# A helical minibinder against a HicB-like antitoxin

A lone tryptophan, on a helix rich in acidic residues, marks the binding site on this HicB-like antitoxin domain-containing protein from Bacillota. The site continues across a proline–glycine loop and onto neighboring strands.

Target sequence: MKKLLYPACFYPCEEQEGYTVVVPDLPGCVTQGKSLIDAIGMAVDAASGWVLDEMEDGKPIPPASKIEDVQADERPGGFVKLIELDADALRPAE

Starting minibinder, 80 residues: SKTKKELLKELRKEQRELVKIKGGLTFEKFFVNVTRAIRNKDKEEAREAYEKALEILKKHYPEHYEHVAEIIKELYLMAQ

Folding the sequences together gives this model.
């Protein structure tokens, strides 16, 4: 029912094709994909798992930053895209 | 025994702790390779990811090696 969108920072990989993705509002949420489309899917999966873990532990969900307030400047070539978390993954696990 | 979902949750919690010790981008190679191989059900990729993850854990996270390596081993065996 609730849409959860988080800005995600995408950085081109240095040693291989693809992107590393960091979700700054979700500390420790880092993943990687072999292409942009793969990296987006990996980021959605990782962020959804991160949030579900917090919900299962009874912890508050961090509020998402506005995309204009997020800078992907940890490495050259970084850029920001919004990712939408998977609504089914946010339901309590049985 | 633990399910794949439970092991992945434990691994994500360990990732949060390991990021505090090292920069997040250095950590990415170790964690992502294991989870990608398991997702893709690719036995050769899983073996390569498992061996690389152990190398990285031993070199960069020696105090966490035994615990995290156990989680990764169980996930690796499930991908076989």
């Amino acid at each position: 029912m609730k849409k959860l969108l988080y800005p995600a920072c995408f950085y081109p990989c240095e040693e291989q094709e693809g992107y590393t993705v960091v979700v700054p509002d979700l500390p420790g949420c880092v993943t990687q994909g072999k292409s942009l489309i793969d990296a987006i899917g990996m980021a959605v999966d990782a962020a959804s798992g991160w949030v579900l873990d917090e919900m299962e532990d009874g912890k508050p969900i961090p509020p998402a930053s506005k995309i204009e307030d997020v800078q992907a400047d940890e490495r050259p070539g970084g850029f920001v895209k919004l990712i939408e978390l998977d609504a089914d993954a946010l339901r309590p696990a049985e | 025994s633990k399910t794949k979902k439970e092991l992945l949750k434990e691994l994500r919690k360990e990732q949060r702790e390991l990021v505090k010790i090292k920069g997040g981008l250095t950590f990415e190679k170790f964690f992502v390779n294991v989870t990608r191989a398991i997702r893709n059900k690719d036995k050769e990729e899983a073996r390569e990811a498992y061996e690389k993850a152990l190398e990285i854990l031993k070199k960069h996270y020696p105090e966490h090696y035994e615990h995290v390596a156990e989680i990764i081993k169980e996930l690796y065996l499930m991908a076989q």

Every structure and outcome here comes from a model's prediction, and none from an experiment. Each round makes one mutation in the binder and compares the result with the current lead.

## The tryptophan and its acidic helix

In round 1, Arg16→Trp comes out behind the starting design in the prediction. Arg16, on the binder's first helix, rests against target Trp50 and forms a salt bridge with target Glu54. Tryptophan cannot supply that charge, and the variant has no reliably modelled pose.

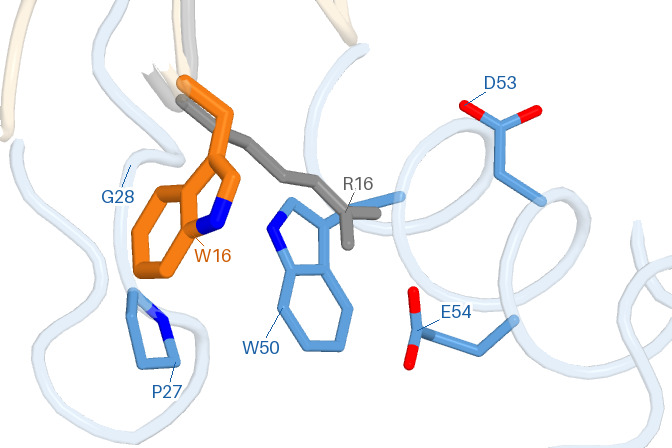
Arg16→Trp laid onto the earlier design's pose, with the old side chain gray, the new one orange, and target residues including Trp50 and Glu54 blue. The close-ups each come from a single predicted structure, whose polar contacts are dashed; some don't hold up in repeat predictions, and the text doesn't count them.

Round 2, Arg16→Met, is also inferior by the score. Methionine is long and flexible but neutral, and the binder's placement is again uncertain, suggesting that a hydrophobic chain alone is insufficient here.

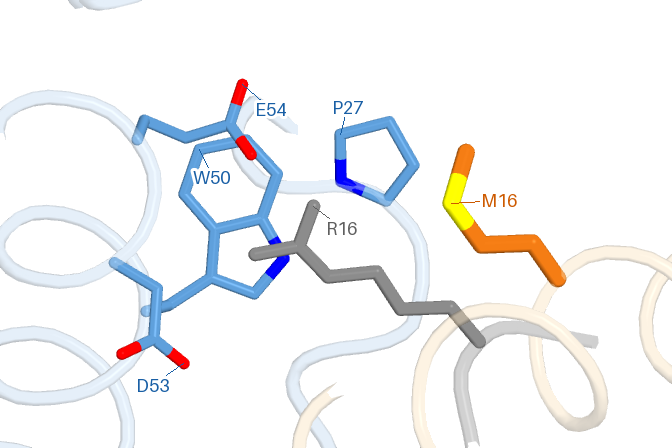
Arg16→Met with target Trp50, Asp53 and Glu54.

With Arg16→Lys in round 3, computed binding goes up, and this variant becomes the current lead. Lysine keeps the Trp50 packing and Glu54 salt bridge while adding a hydrogen bond to the Trp50 backbone. The pose also shifts: binder Val19 settles against target Pro27 and Gly28, and binder Leu25 trades target Thr20 for Glu74. Binder Lys9 loses its salt bridge to target Asp57, and binder Gln15 its hydrogen bond to the backbone of target Val30. The gain may reflect this resettling as much as the lysine's own contacts.

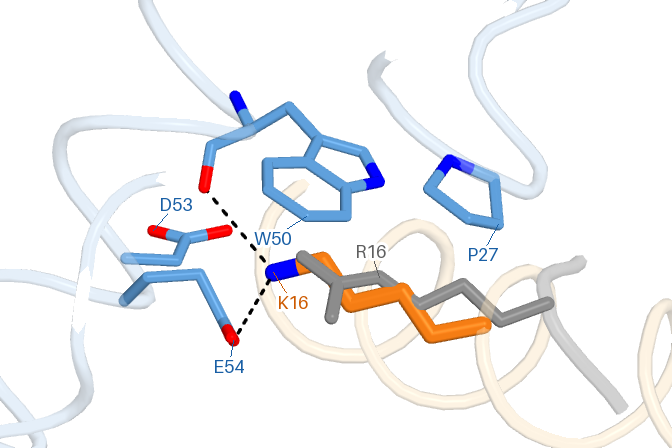
Arg16→Lys with target Pro27, Trp50 and Glu54.

Round 4 brings Lys5→Arg, which is favored by the calculation and carried forward. Neither side chain holds a steady target contact from this early position on the first helix, so the contacts leave the gain unexplained.

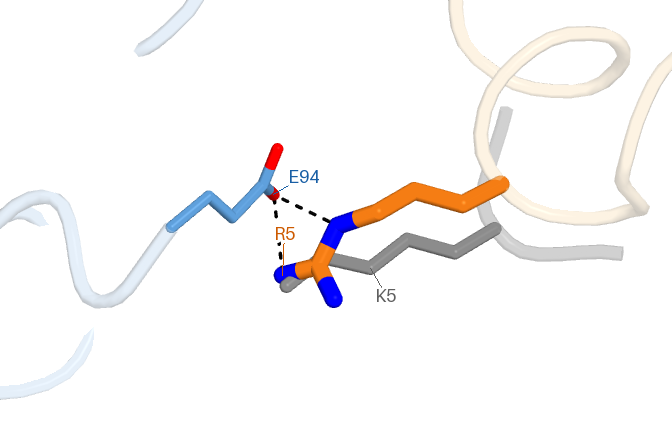
Lys5→Arg with target Glu94.

## The strands and the rim

Val32→His, in round 5, is predicted to bind far more weakly. Val32, on the binder's second helix, lies against target strand residues Thr20 and Gln32. Histidine is larger and more polar and may not fit there, though the model offers no dependable pose to inspect.

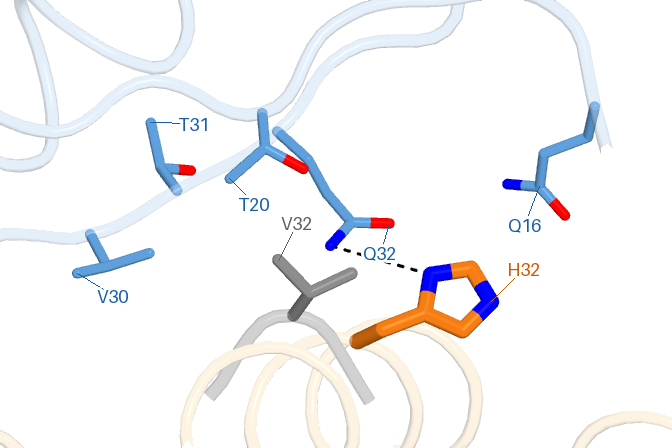
Val32→His with target Thr20, Thr31 and Gln32.

In round 6, Gly24→His sends computed binding sharply down. This binder loop glycine only grazes target Glu74, whereas histidine hydrogen-bonds to it. Elsewhere, however, binder Val19, Phe27 and Glu28 lose their packing against target Pro27, Gly28 and Val22, respectively. Glycine may permit a loop shape that seats both flanking helices.

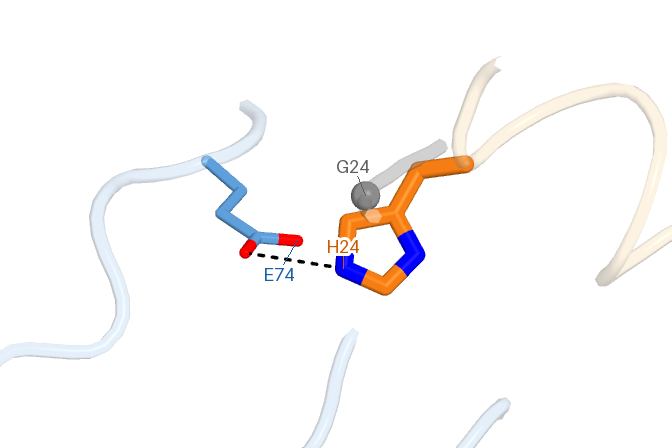
Gly24→His with target Glu74.

Round 7, Arg5→Asn, comes out far behind in the prediction. Neither residue steadily engages the target, but the distant hydrogen bond from binder Asn40 to target Lys34 disappears. Removing a positive charge may reduce long-range attraction to this acidic target.

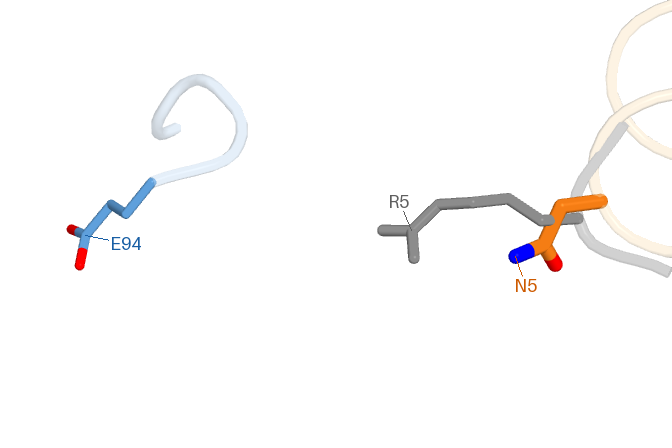
Arg5→Asn with target Glu94.

The calculation also strongly disfavors Arg5→Glu in round 8. Glutamate finds no lasting partner, and the same Asn40 hydrogen bond is lost. A penalty for charge reversal fits the electrostatic reading, although no direct contact confirms it.

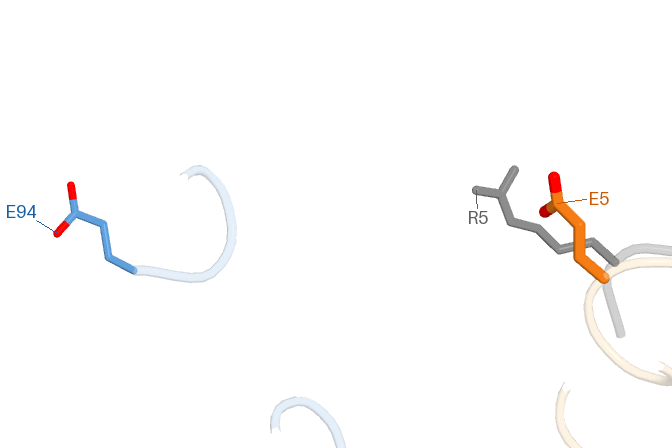
Arg5→Glu with target Glu94.

Round 9 tries Val32→Tyr, which is far inferior by the score. An aromatic ring replaces the compact valine against target Thr20 and Gln32, and no trustworthy pose emerges. Together with the histidine result, this suggests limited room over the strands.

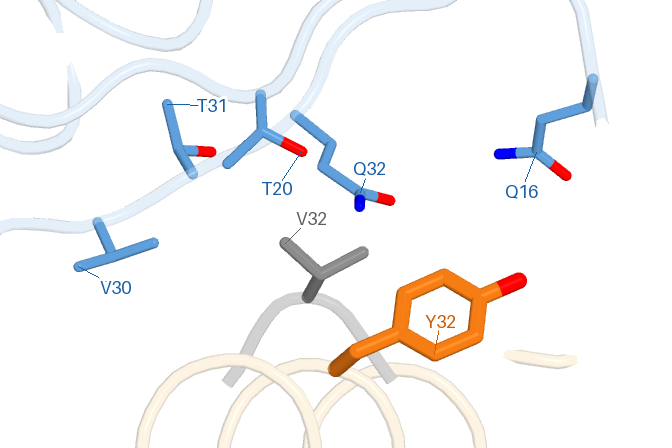
Val32→Tyr with target Thr20, Thr31 and Gln32.

## The target's Pro27–Gly28 loop and Val30

With Val19→Thr in round 10, computed binding drops steeply. Valine, on the binder's first helix, fits against target Pro27 and Gly28, while threonine only brushes them. The side chains are similar in shape, so the likely cost is exchanging a methyl for a hydroxyl against a largely nonpolar patch.

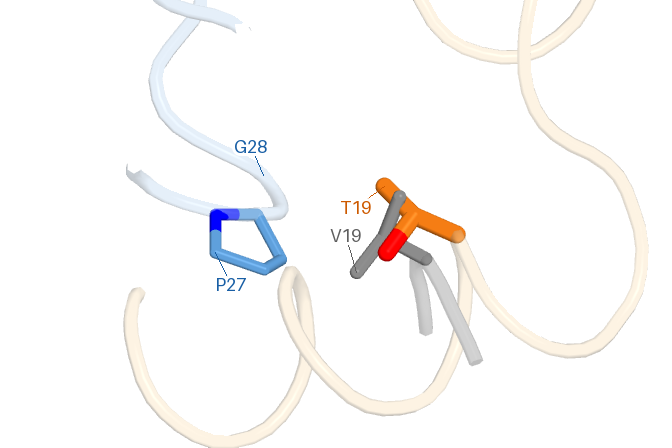
Val19→Thr with target Pro27 and Gly28.

Phe31→Ala, in round 11, is predicted to bind far more tightly and becomes the current lead. Alanine on the second helix still contacts target Val30, as phenylalanine does, while binder Gln15 loses a hydrogen bond to the backbone of target Gly28. No new contact explains the gain; perhaps the ring is more bulk than this spot comfortably holds.

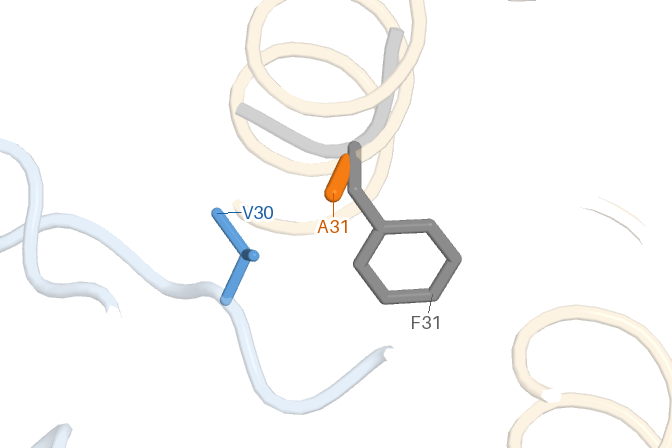
Phe31→Ala with target Val30.

In round 12, Gln15→Lys is heavily disfavored by the calculation. Gln15, on the first helix, now makes only glancing contact with target Gly28, yet the lysine variant cannot be placed with confidence. A charge near the target backbone, without an acidic partner, may be costly to bury.

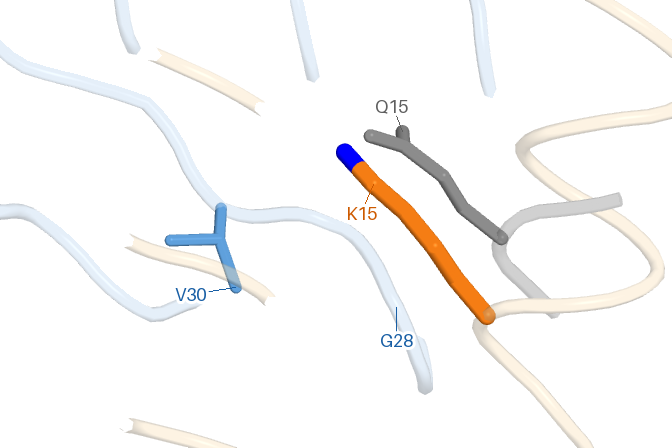
Gln15→Lys with target Gly28 and Val30.

Round 13 repeats Val19→Thr, now on the lead carrying Ala31, and it again falls far behind in the prediction. Threonine loses target Pro27 and scarcely reaches Gly28, and binder Asn40 lets go of target Lys34. A close approach of like charges, binder Glu28 and target Glu74, also disappears, evidently without making up the loss.

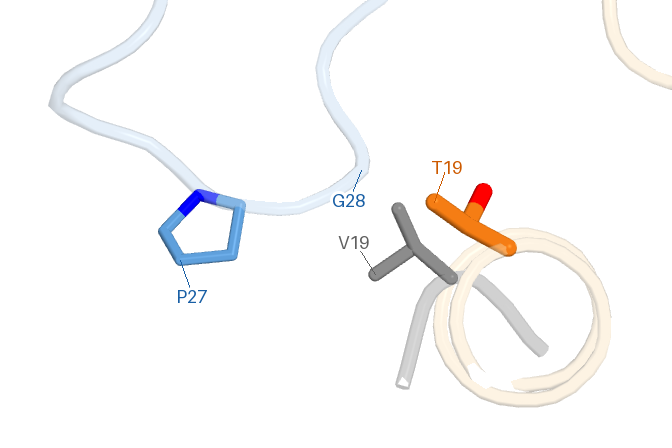
Val19→Thr with Pro27 and Gly28 of the target.

## The charged edges and the loop between them

Arg5→Lys, in round 14, leaves computed binding about level, so arginine stays. In the current lead, Arg5 forms a salt bridge with target Glu56 that lysine does not maintain. That bridge seems to add little, and arginine's advantage in round 4 may depend on the surrounding design.

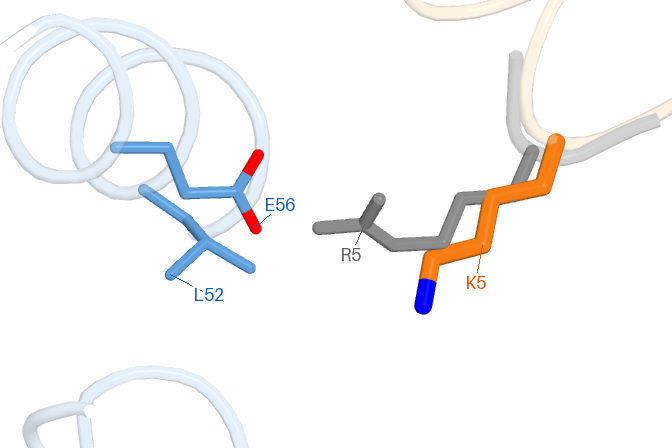
Arg5→Lys with target Leu52 and Glu56.

Round 15, Val19→Ser, is roughly tied by the score and is not carried forward. Serine replaces valine's packing with a hydrogen bond to the backbone of target Gly28. Binder Lys16 gains contact with target Pro27 but nears the like charge of target Lys59, and binder Arg36 loses its hydrogen bond to target Gln16. The backbone bond, which threonine does not make, may be what compensates for the lost packing.

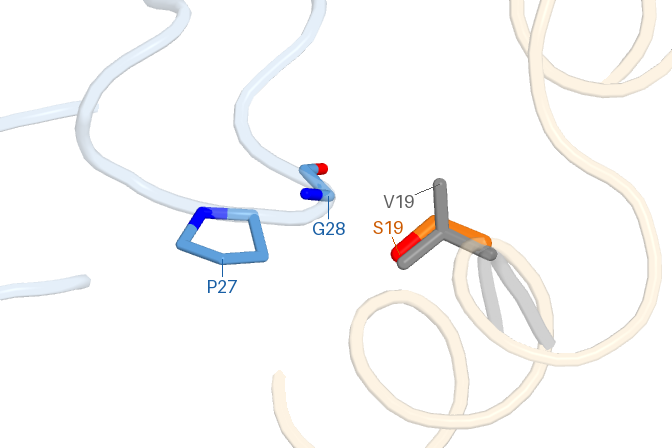
Val19→Ser with target Pro27 and Gly28.

The prediction hardly moves for Asn40→Gln in round 16, and the lead is unchanged. Either amide hydrogen-bonds to target Lys34 from this binder loop, which appears to accommodate the extra methylene.

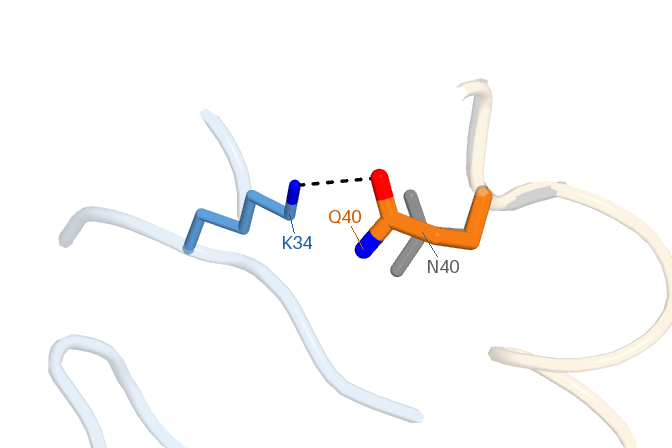
Asn40→Gln with target Lys34.

In round 17, Val19→Ala is predicted to bind much more weakly, and its pose is unresolved. Alanine plausibly offers neither valine's reach toward target Pro27 and Gly28 nor serine's compensating hydroxyl.

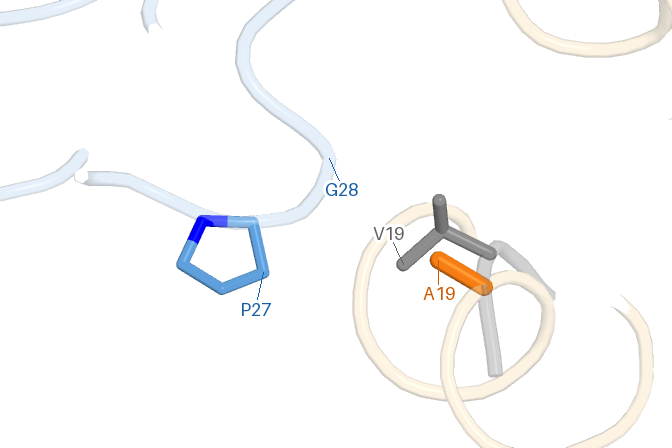
Val19→Ala laid onto the earlier design's pose, with target Pro27 and Gly28.

Lys9→Arg, in round 18, comes out about even in the calculation, so lysine remains. From the first helix, Lys9 already lies against target Asp53 and pairs with Glu56 and Asp57. Arginine keeps these contacts and adds a salt bridge to Asp53, perhaps redundant because binder Arg12 already pairs with that carboxylate.

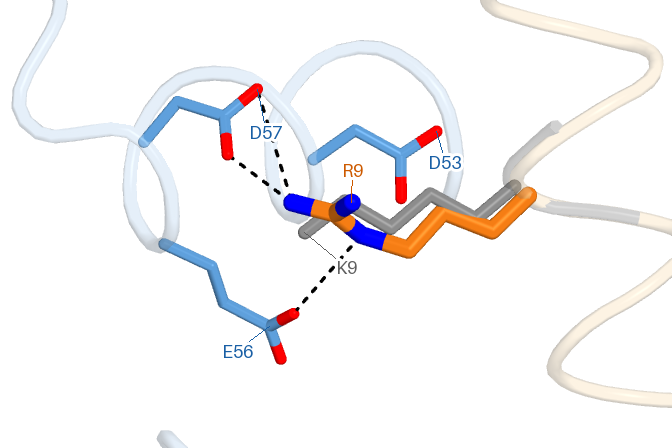
Lys9→Arg with target Asp53, Glu56 and Asp57.

## The whole interface

The best design in the series carries Lys5→Arg/Arg16→Lys/Phe31→Ala. It is far superior to the start by the score, and its interface is predicted with confidence.

Its sequence: SKTKRELLKELRKEQKELVKIKGGLTFEKFAVNVTRAIRNKDKEEAREAYEKALEILKKHYPEHYEHVAEIIKELYLMAQ

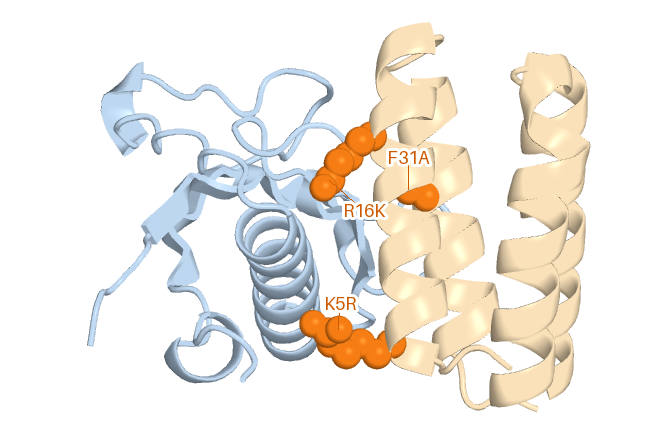
The final complex, with the target pale blue, the binder pale orange, and side chains that differ from the start as orange spheres.

Against the target's acidic helix, the predictions favor a positive stripe of binder residues: Arg5, Lys9, Arg12 and Lys16. Lysine is preferred at position 16, beside target Trp50 and Glu54, while either lysine or arginine serves at positions 5 and 9 in the final design.

Over the target's loop and strands, they favor compact side chains: alanine at binder position 31, valine at 32, and valine at 19, where a backbone-bonding serine does about as well. Glycine suits position 24, glutamine 15, and either amide 40. Binder Phe27 and Glu28 also cover target Val30, and binder Arg39 pairs with target Asp45, though these positions are untested.

The predictions argue against neutral or acidic replacements at binder position 5, uncharged ones at 16, lysine at 15, threonine or alanine at 19, and bulky rings at 24, 31 or 32. They tend to reward complementary charge and a close fit, while an added hydrogen bond or salt bridge does not by itself ensure a gain.